Scientist: The target is the molybdopterin synthase sulfur carrier subunit from Kyrpidia: MRVNVLWFAELADRMNERETVIELPEGVAVRDLRGRVGDQFGQIADLLDRCMVAINGEYAGPERVLKSGDQVAFIPPVSGG

The starting nanobody, numbered sequentially rather than by an antibody scheme, is: QVQLQESGGGLVQAGGSLRLSCAASGNISSIKYMGWYRQAPGKEREFVAGILLGATDYADSVKGRFTISRDNAKNTVYLQMNSLKPEDTAVYYCAAGSKFNSPDYWGQGTQVTVSS

Folding the sequences together gives this model.
Amino acid sequence: MRVNVLWFAELADRMNERETVIELPEGVAVRDLRGRVGDQFGQIADLLDRCMVAINGEYAGPERVLKSGDQVAFIPPVSGG
Amino acid sequence: QVQLQESGGGLVQAGGSLRLSCAASGNISSIKYMGWYRQAPGKEREFVAGILLGATDYADSVKGRFTISRDNAKNTVYLQMNSLKPEDTAVYYCAAGSKFNSPDYWGQGTQVTVSS
Repeated sequence: MRVNVLWFAELADRMNERETVIELPEGVAVRDLRGRVGDQFGQIADLLDRCMVAINGEYAGPERVLKSGDQVAFIPPVSGG
Repeated sequence: QVQLQESGGGLVQAGGSLRLSCAASGNISSIKYMGWYRQAPGKEREFVAGILLGATDYADSVKGRFTISRDNAKNTVYLQMNSLKPEDTAVYYCAAGSKFNSPDYWGQGTQVTVSS
């Protein structure tokens, strides 16, 4: 299945793009996605663990199972504060 | 339903600043995303800035000059526009919805004109 992952703020800067389509096995949960993204994109791995995850505009817990076409956002903490 | 009311547009000289406001009313609990779009004469409407759960994004053409912010207590989104250029001249639309950059609701638009 495919999901759209949105990068914001420092994540977008490090990724040098705003959105990435990621292919996943069926039944992957948010916790599994976080691990896979950190493994695939080392440049954001250190920040990723501090990010909240939102799916289709709502915060989602680690057990939330992803569906094809989901819009997934990693919401970084407010920096510089 | 949701209503969006823009304000703050006007005429400004190049290099100047403007602050746009957009107040949301109605069923505001359905709104997760808020953003700004613009349409210049003869061009398609384009994304300017968006905010989702405190996270922000900007079009490359405005990055570093424009700042989006949201006051959740007032259900209002702002666009601070600095270092304005004549090419920023457009009608600016407030937009809102449940998913980032996929708005369900639109404001009426407010004109911004930047003279050289």

Colleague: All the structures and binding outcomes here are computer predictions, not measurements.

Scientist: The first candidate changes the nanobody with K32P in CDR1, plus A55D and D57L in CDR2. K32 rests on the target's G57 and E58, A55 on its F8 and I75, and D57 meets F8 while forming a salt bridge with R18. What happens?

Colleague: Predicted affinity falls sharply, and no reliable pose emerges. The candidate puts a charge beside hydrophobic residues, removes an arginine's acidic partner and constrains a loop with proline. Any of these could be responsible.

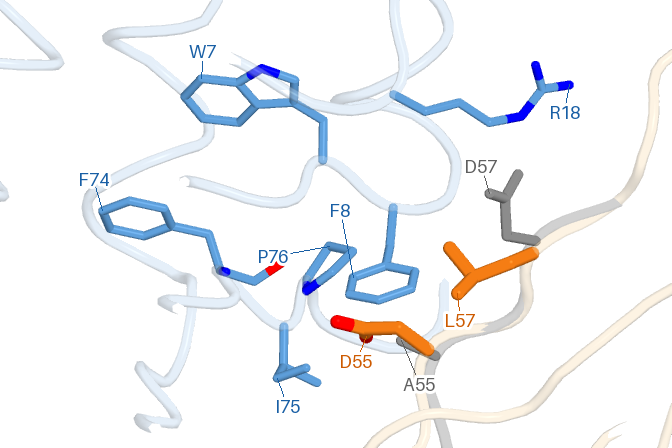
D57L and A55D are overlaid on the earlier pose near target F8, R18 and I75, with old side chains gray, new ones orange and target residues blue. In every panel, a dashed line is a polar contact in that particular model; the discussion ignores those that don't recur across predictions.

Scientist: Back on the starting design, what about K32Y alone, replacing the lysine that lies against target G57 and E58?

Colleague: It is predicted to bind much worse, with no dependable placement. A rigid aromatic ring may be hard to fit against this target loop, where lysine can bend.

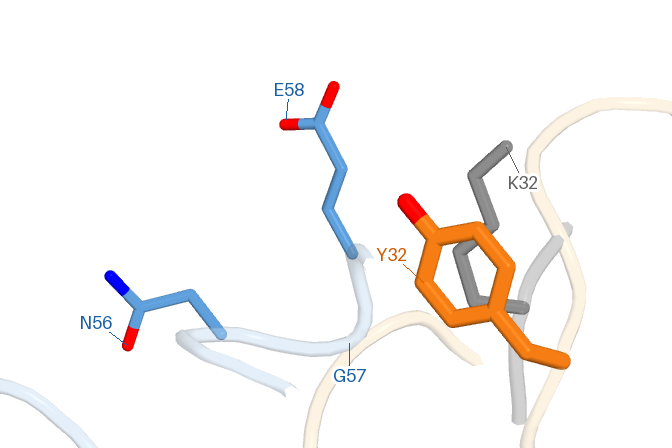
K32Y is shown beside target N56, G57 and E58.

Scientist: And S102E in CDR3? That serine has no consistent contact with the target.

Colleague: This candidate outperforms the start in silico and becomes the best design so far. The glutamate only grazes target Q71, so the contacts offer little explanation.

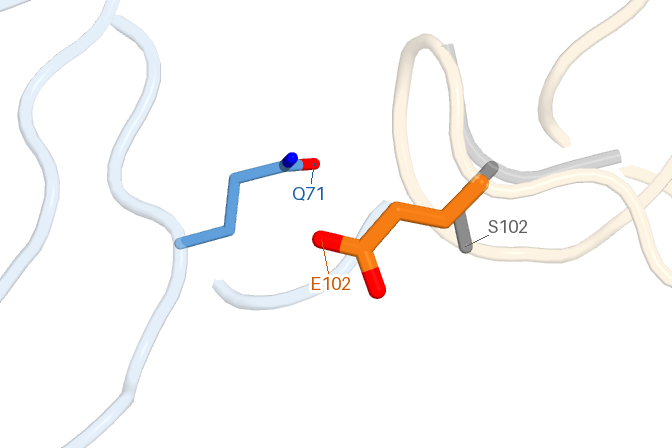
S102E is shown with target Q71.

Scientist: Keeping E102, the next candidate adds L52N in CDR2 and F100P in CDR3. L52 brushes target G57, A73 and I75. F100 sits against target L6 and F8, and its backbone hydrogen-bonds to Q71.

Colleague: The pair is predicted to impair binding severely, leaving the pose uncertain. Proline lacks both the aromatic ring and a backbone NH, while asparagine brings polarity to a largely nonpolar spot. Their effects can't be separated.

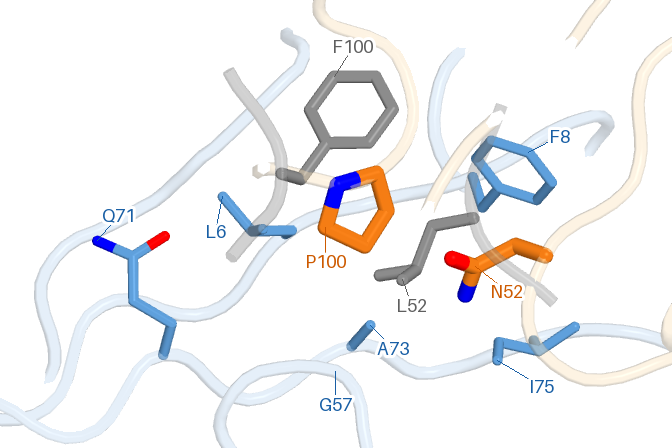
F100P and L52N are shown near target L6, F8, Q71, A73 and I75.

Scientist: What about K32A, L52Y and K99V together? K32 leans on target G57 and E58, L52 skims G57, A73 and I75, and K99 in CDR3 lies along N56 and Q71.

Colleague: That underperforms the best design so far in silico. Y52 nestles against target F8, G57 and A73 and hydrogen-bonds to Q71 and the G57 backbone, and the binder's L53 also reaches G57. But A32 keeps only G57, and V99 hardly reaches Q71. Those losses may outweigh the new contacts.

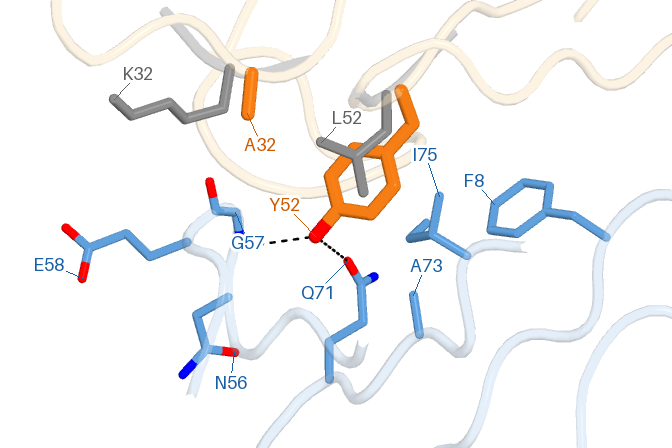
L52Y and K32A are shown with target F8, G57, E58, Q71 and A73.

Scientist: How does D57I fare by itself? The aspartate touches target F8 and pairs with R18.

Colleague: It is predicted to be very harmful, and the binder finds no convincing pose. Isoleucine could in principle pack against F8, but it can't form a salt bridge, so the charge probably matters more here.

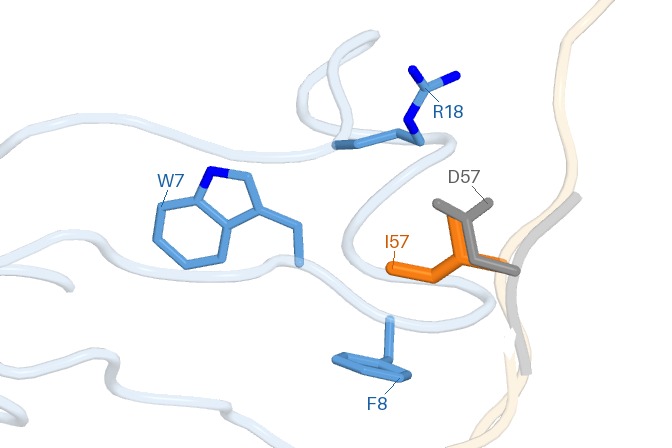
D57I is shown near target W7, F8 and R18.

Scientist: And F100V alone, replacing the ring on target L6 and F8, at the residue whose backbone bonds to Q71?

Colleague: Predicted affinity falls. Valine retains only L6. Elsewhere, binder F47 meets target R18, L52 meets F8, and T56 forms a backbone hydrogen bond with A9, while binder Y58 and D60 lose their bonds to R18. The smaller side chain seems to let the binder settle differently.

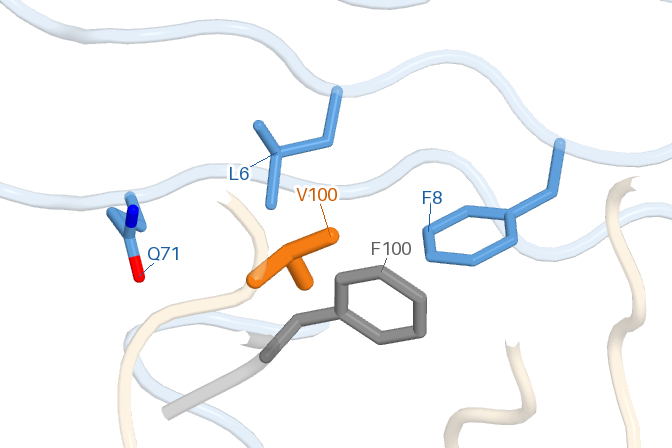
F100V is shown with target L6, F8 and Q71.

Scientist: Next come K32S and D57E. The lysine contacts target G57 and E58, and the aspartate contacts F8 and R18.

Colleague: Together they are predicted to improve binding, and both join E102 in the best design so far. S32 sits against target G57 and hydrogen-bonds to its backbone, while E57 preserves the F8 contact and the R18 salt bridge. A short hydroxyl side chain plausibly suits the exposed backbone of a glycine, though neither change is isolated.

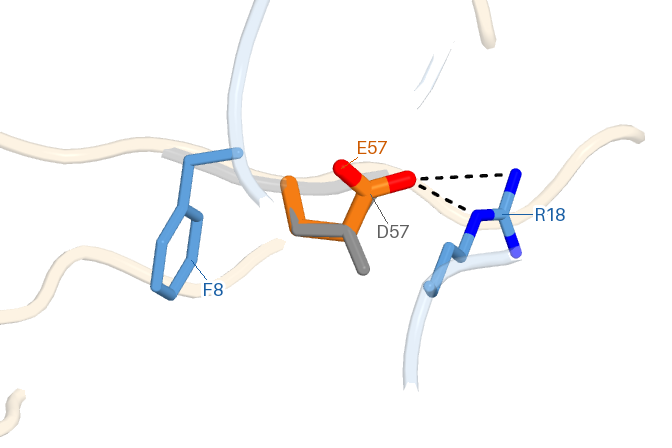
D57E is shown beside target F8 and R18.

Scientist: In that design, L53 in CDR2 rests on target Y59. What does L53F do?

Colleague: It is predicted to bind far worse, with no trustworthy pose. Stacking against tyrosine sounds attractive, but a bulkier, purely nonpolar ring may fit poorly beside the neighboring target backbone.

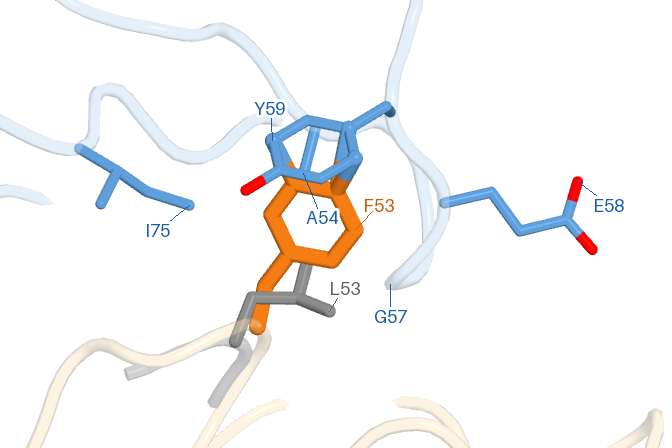
L53F is shown near target G57, E58, Y59 and I75.

Scientist: Suppose L53F comes with K99F and N101G in CDR3. L53 touches target Y59, K99 touches N56 and Q71, and N101 has no lasting contact.

Colleague: Predicted affinity again drops steeply, and the placement is unresolved. L53F is damaging enough alone, so this says little about the other changes.

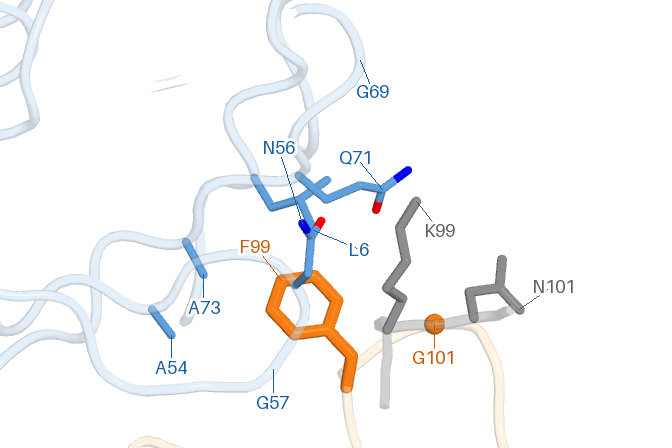
K99F and N101G are shown near target N56, G69 and Q71.

Scientist: What about S32K with L53H? The serine hydrogen-bonds to the backbone of target G57, and the leucine lies against Y59.

Colleague: This candidate underperforms badly in silico. Yet H53 bonds to the G57 backbone and packs against Y59 and I75, K32 touches G57 and forms a salt bridge with E58, and binder L52 settles against I75. The serine's hydrogen bond is gone, but the contacts don't account for so large a decline.

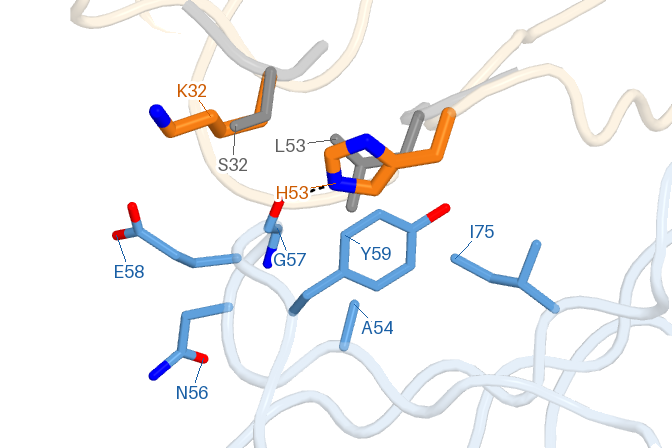
L53H and S32K are shown with target G57, E58, Y59 and I75.

Scientist: Another candidate keeps S32 and combines L53H, E57D and K99R. Beforehand, L53 touches target Y59, E57 touches F8 and pairs with R18, and K99 lies along N56 and Q71.

Colleague: It is predicted to bind better, and all three changes carry forward into the best design so far. H53 again bonds to the G57 backbone and contacts Y59 and I75. D57 keeps the salt bridge but loses F8. R99 retains the lysine's contacts and adds hydrogen bonds to N56 and the G69 backbone, as suits arginine's spread of donors. No single change can take the credit, but histidine is evidently acceptable in this company.

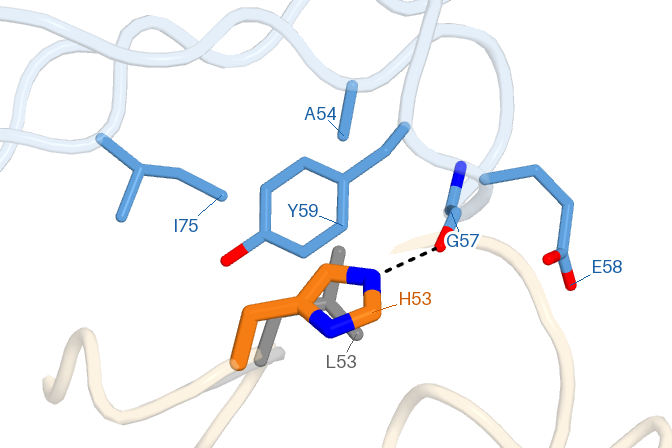
L53H is shown beside target G57, Y59 and I75.

Scientist: What if R99F then replaces that arginine, which packs along target N56 and Q71 and bonds to N56 and G69?

Colleague: That is predicted to impair binding greatly, with no credible pose. Phenylalanine has no side-chain donors, and this polar patch probably needs a long, flexible partner that does.

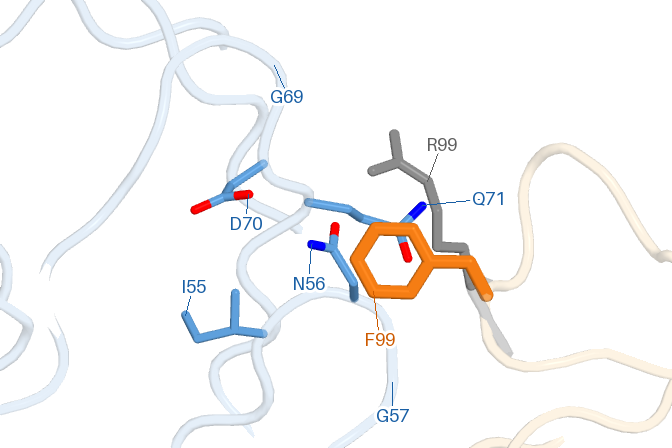
R99F is overlaid on the earlier pose near target N56, G69 and Q71.

Scientist: And S30N in CDR1, where the serine makes no persistent target contact?

Colleague: It is predicted to be harmless, though no more helpful, so S30 stays. Asparagine doesn't engage the target either, which likely explains the similar result.

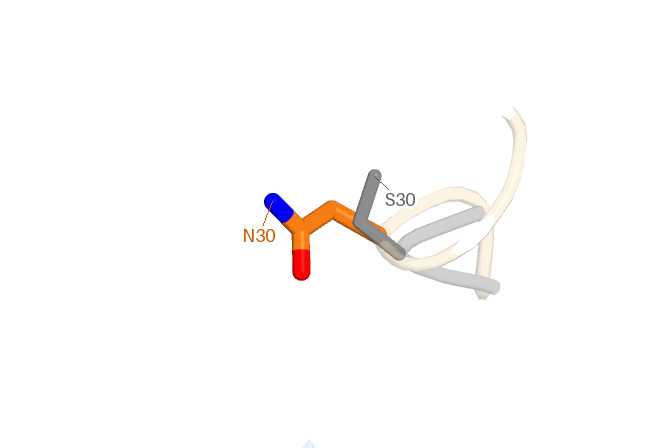
S30N is shown with no target residue close enough to draw.

Scientist: How about H53G? The histidine lies against target Y59 and I75 and bonds to the G57 backbone.

Colleague: Predicted affinity plunges, and the binder has no well-defined position. Glycine removes the side chain behind that packing and may also loosen CDR2.

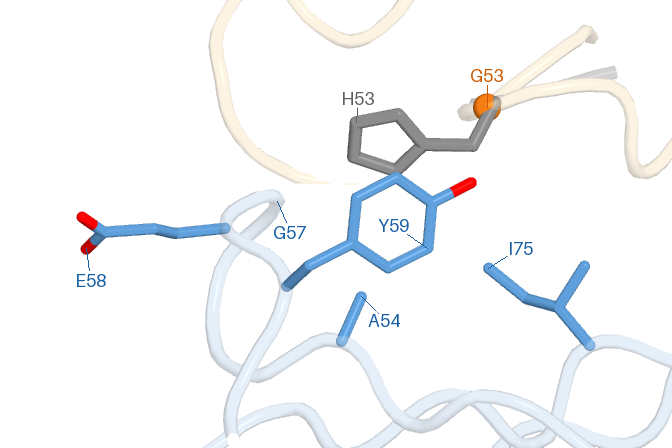
H53G is shown near target G57, Y59 and I75.

Scientist: Then Y58Q in CDR2, with F100I and E102S? Y58 bonds through its backbone to target R18. F100 covers L6 and F8 and bonds to Q71, which E102 just grazes.

Colleague: The combination is predicted to be highly harmful, and no pose is convincing. Reversing the helpful S102E and losing the ring at 100 could both contribute. Glutamine could still make the backbone bond, so its role is unclear.

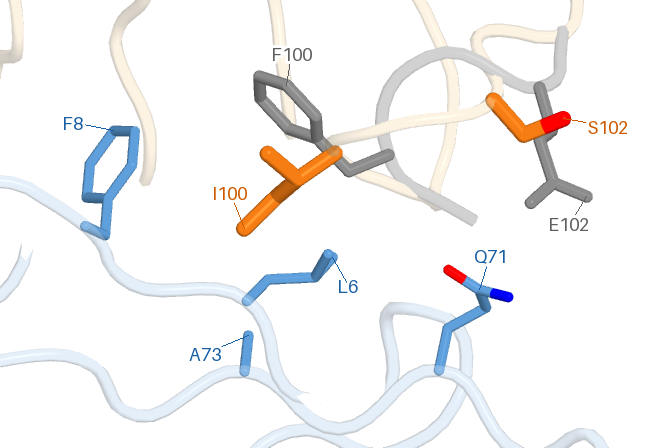
F100I and E102S are shown with target L6, F8, Q71 and A73.

Scientist: What about R99N with F100S? R99 engages target N56, G69 and Q71, and F100 engages L6, F8 and Q71.

Colleague: It is predicted to bind much worse. N99 reaches only Q71, and S100 merely brushes L6, F8 and R18. As with F100V, binder F47, L52 and T56 gain contacts with target R18, F8 and A9 respectively, while Y58 and D60 lose their bonds to R18. That repetition suggests the phenylalanine helps set the binder's orientation.

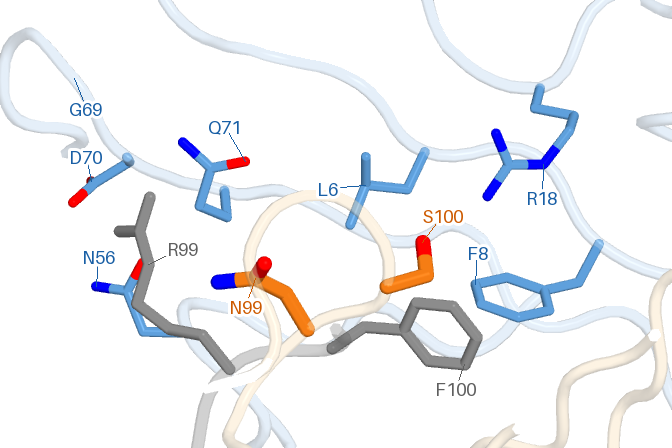
R99N and F100S are shown near target L6, F8, R18, N56 and Q71.

Scientist: Which design comes out best overall?

Colleague: The one carrying K32S, L53H, K99R and S102E, with position 57 back to aspartate. It is predicted to bind far better than the start, and its interface is modelled with confidence: QVQLQESGGGLVQAGGSLRLSCAASGNISSISYMGWYRQAPGKEREFVAGILHGATDYADSVKGRFTISRDNAKNTVYLQMNSLKPEDTAVYYCAAGSRFNEPDYWGQGTQVTVSS

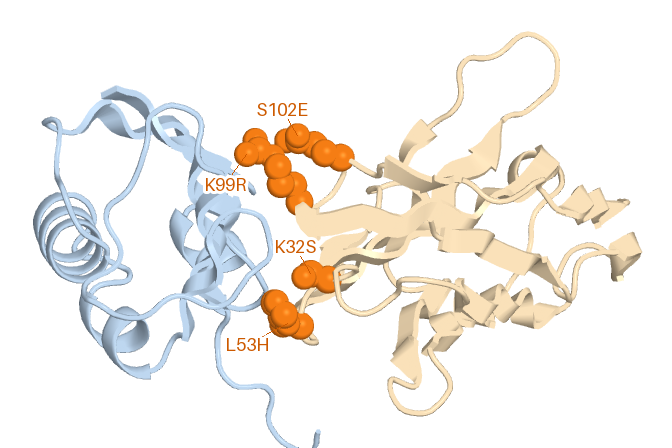
The whole final complex is shown with the target pale blue, the binder pale orange and side chains that differ from the start as orange spheres.

Scientist: So what does this target want from a binder?

Colleague: The predictions favor nonpolar cover for the target's L6, F8 and I75, supplied by the binder's F100 and small A55. Target R18 favors an acid at binder position 57, either aspartate or glutamate, supported by a salt bridge from framework D60 and a backbone bond from Y58.

Around target G57, they favor hydrogen-bonding side chains: a small serine at binder position 32 and a histidine at 53, which also packs against Y59 and I75. Target N56, G69 and Q71 suit a long, positively charged donor at 99, with arginine in the best design. The support for S32, H53 and R99 over the starting residues comes from combined changes, whereas glutamate at 102 is predicted to help by itself.

The predictions argue against tyrosine at 32, phenylalanine or glycine at 53, a hydrophobic residue at 57, phenylalanine at 99 and a smaller side chain at 100. They also caution against judging a change by its new contacts alone, since several candidates gain contacts and are still predicted to bind worse.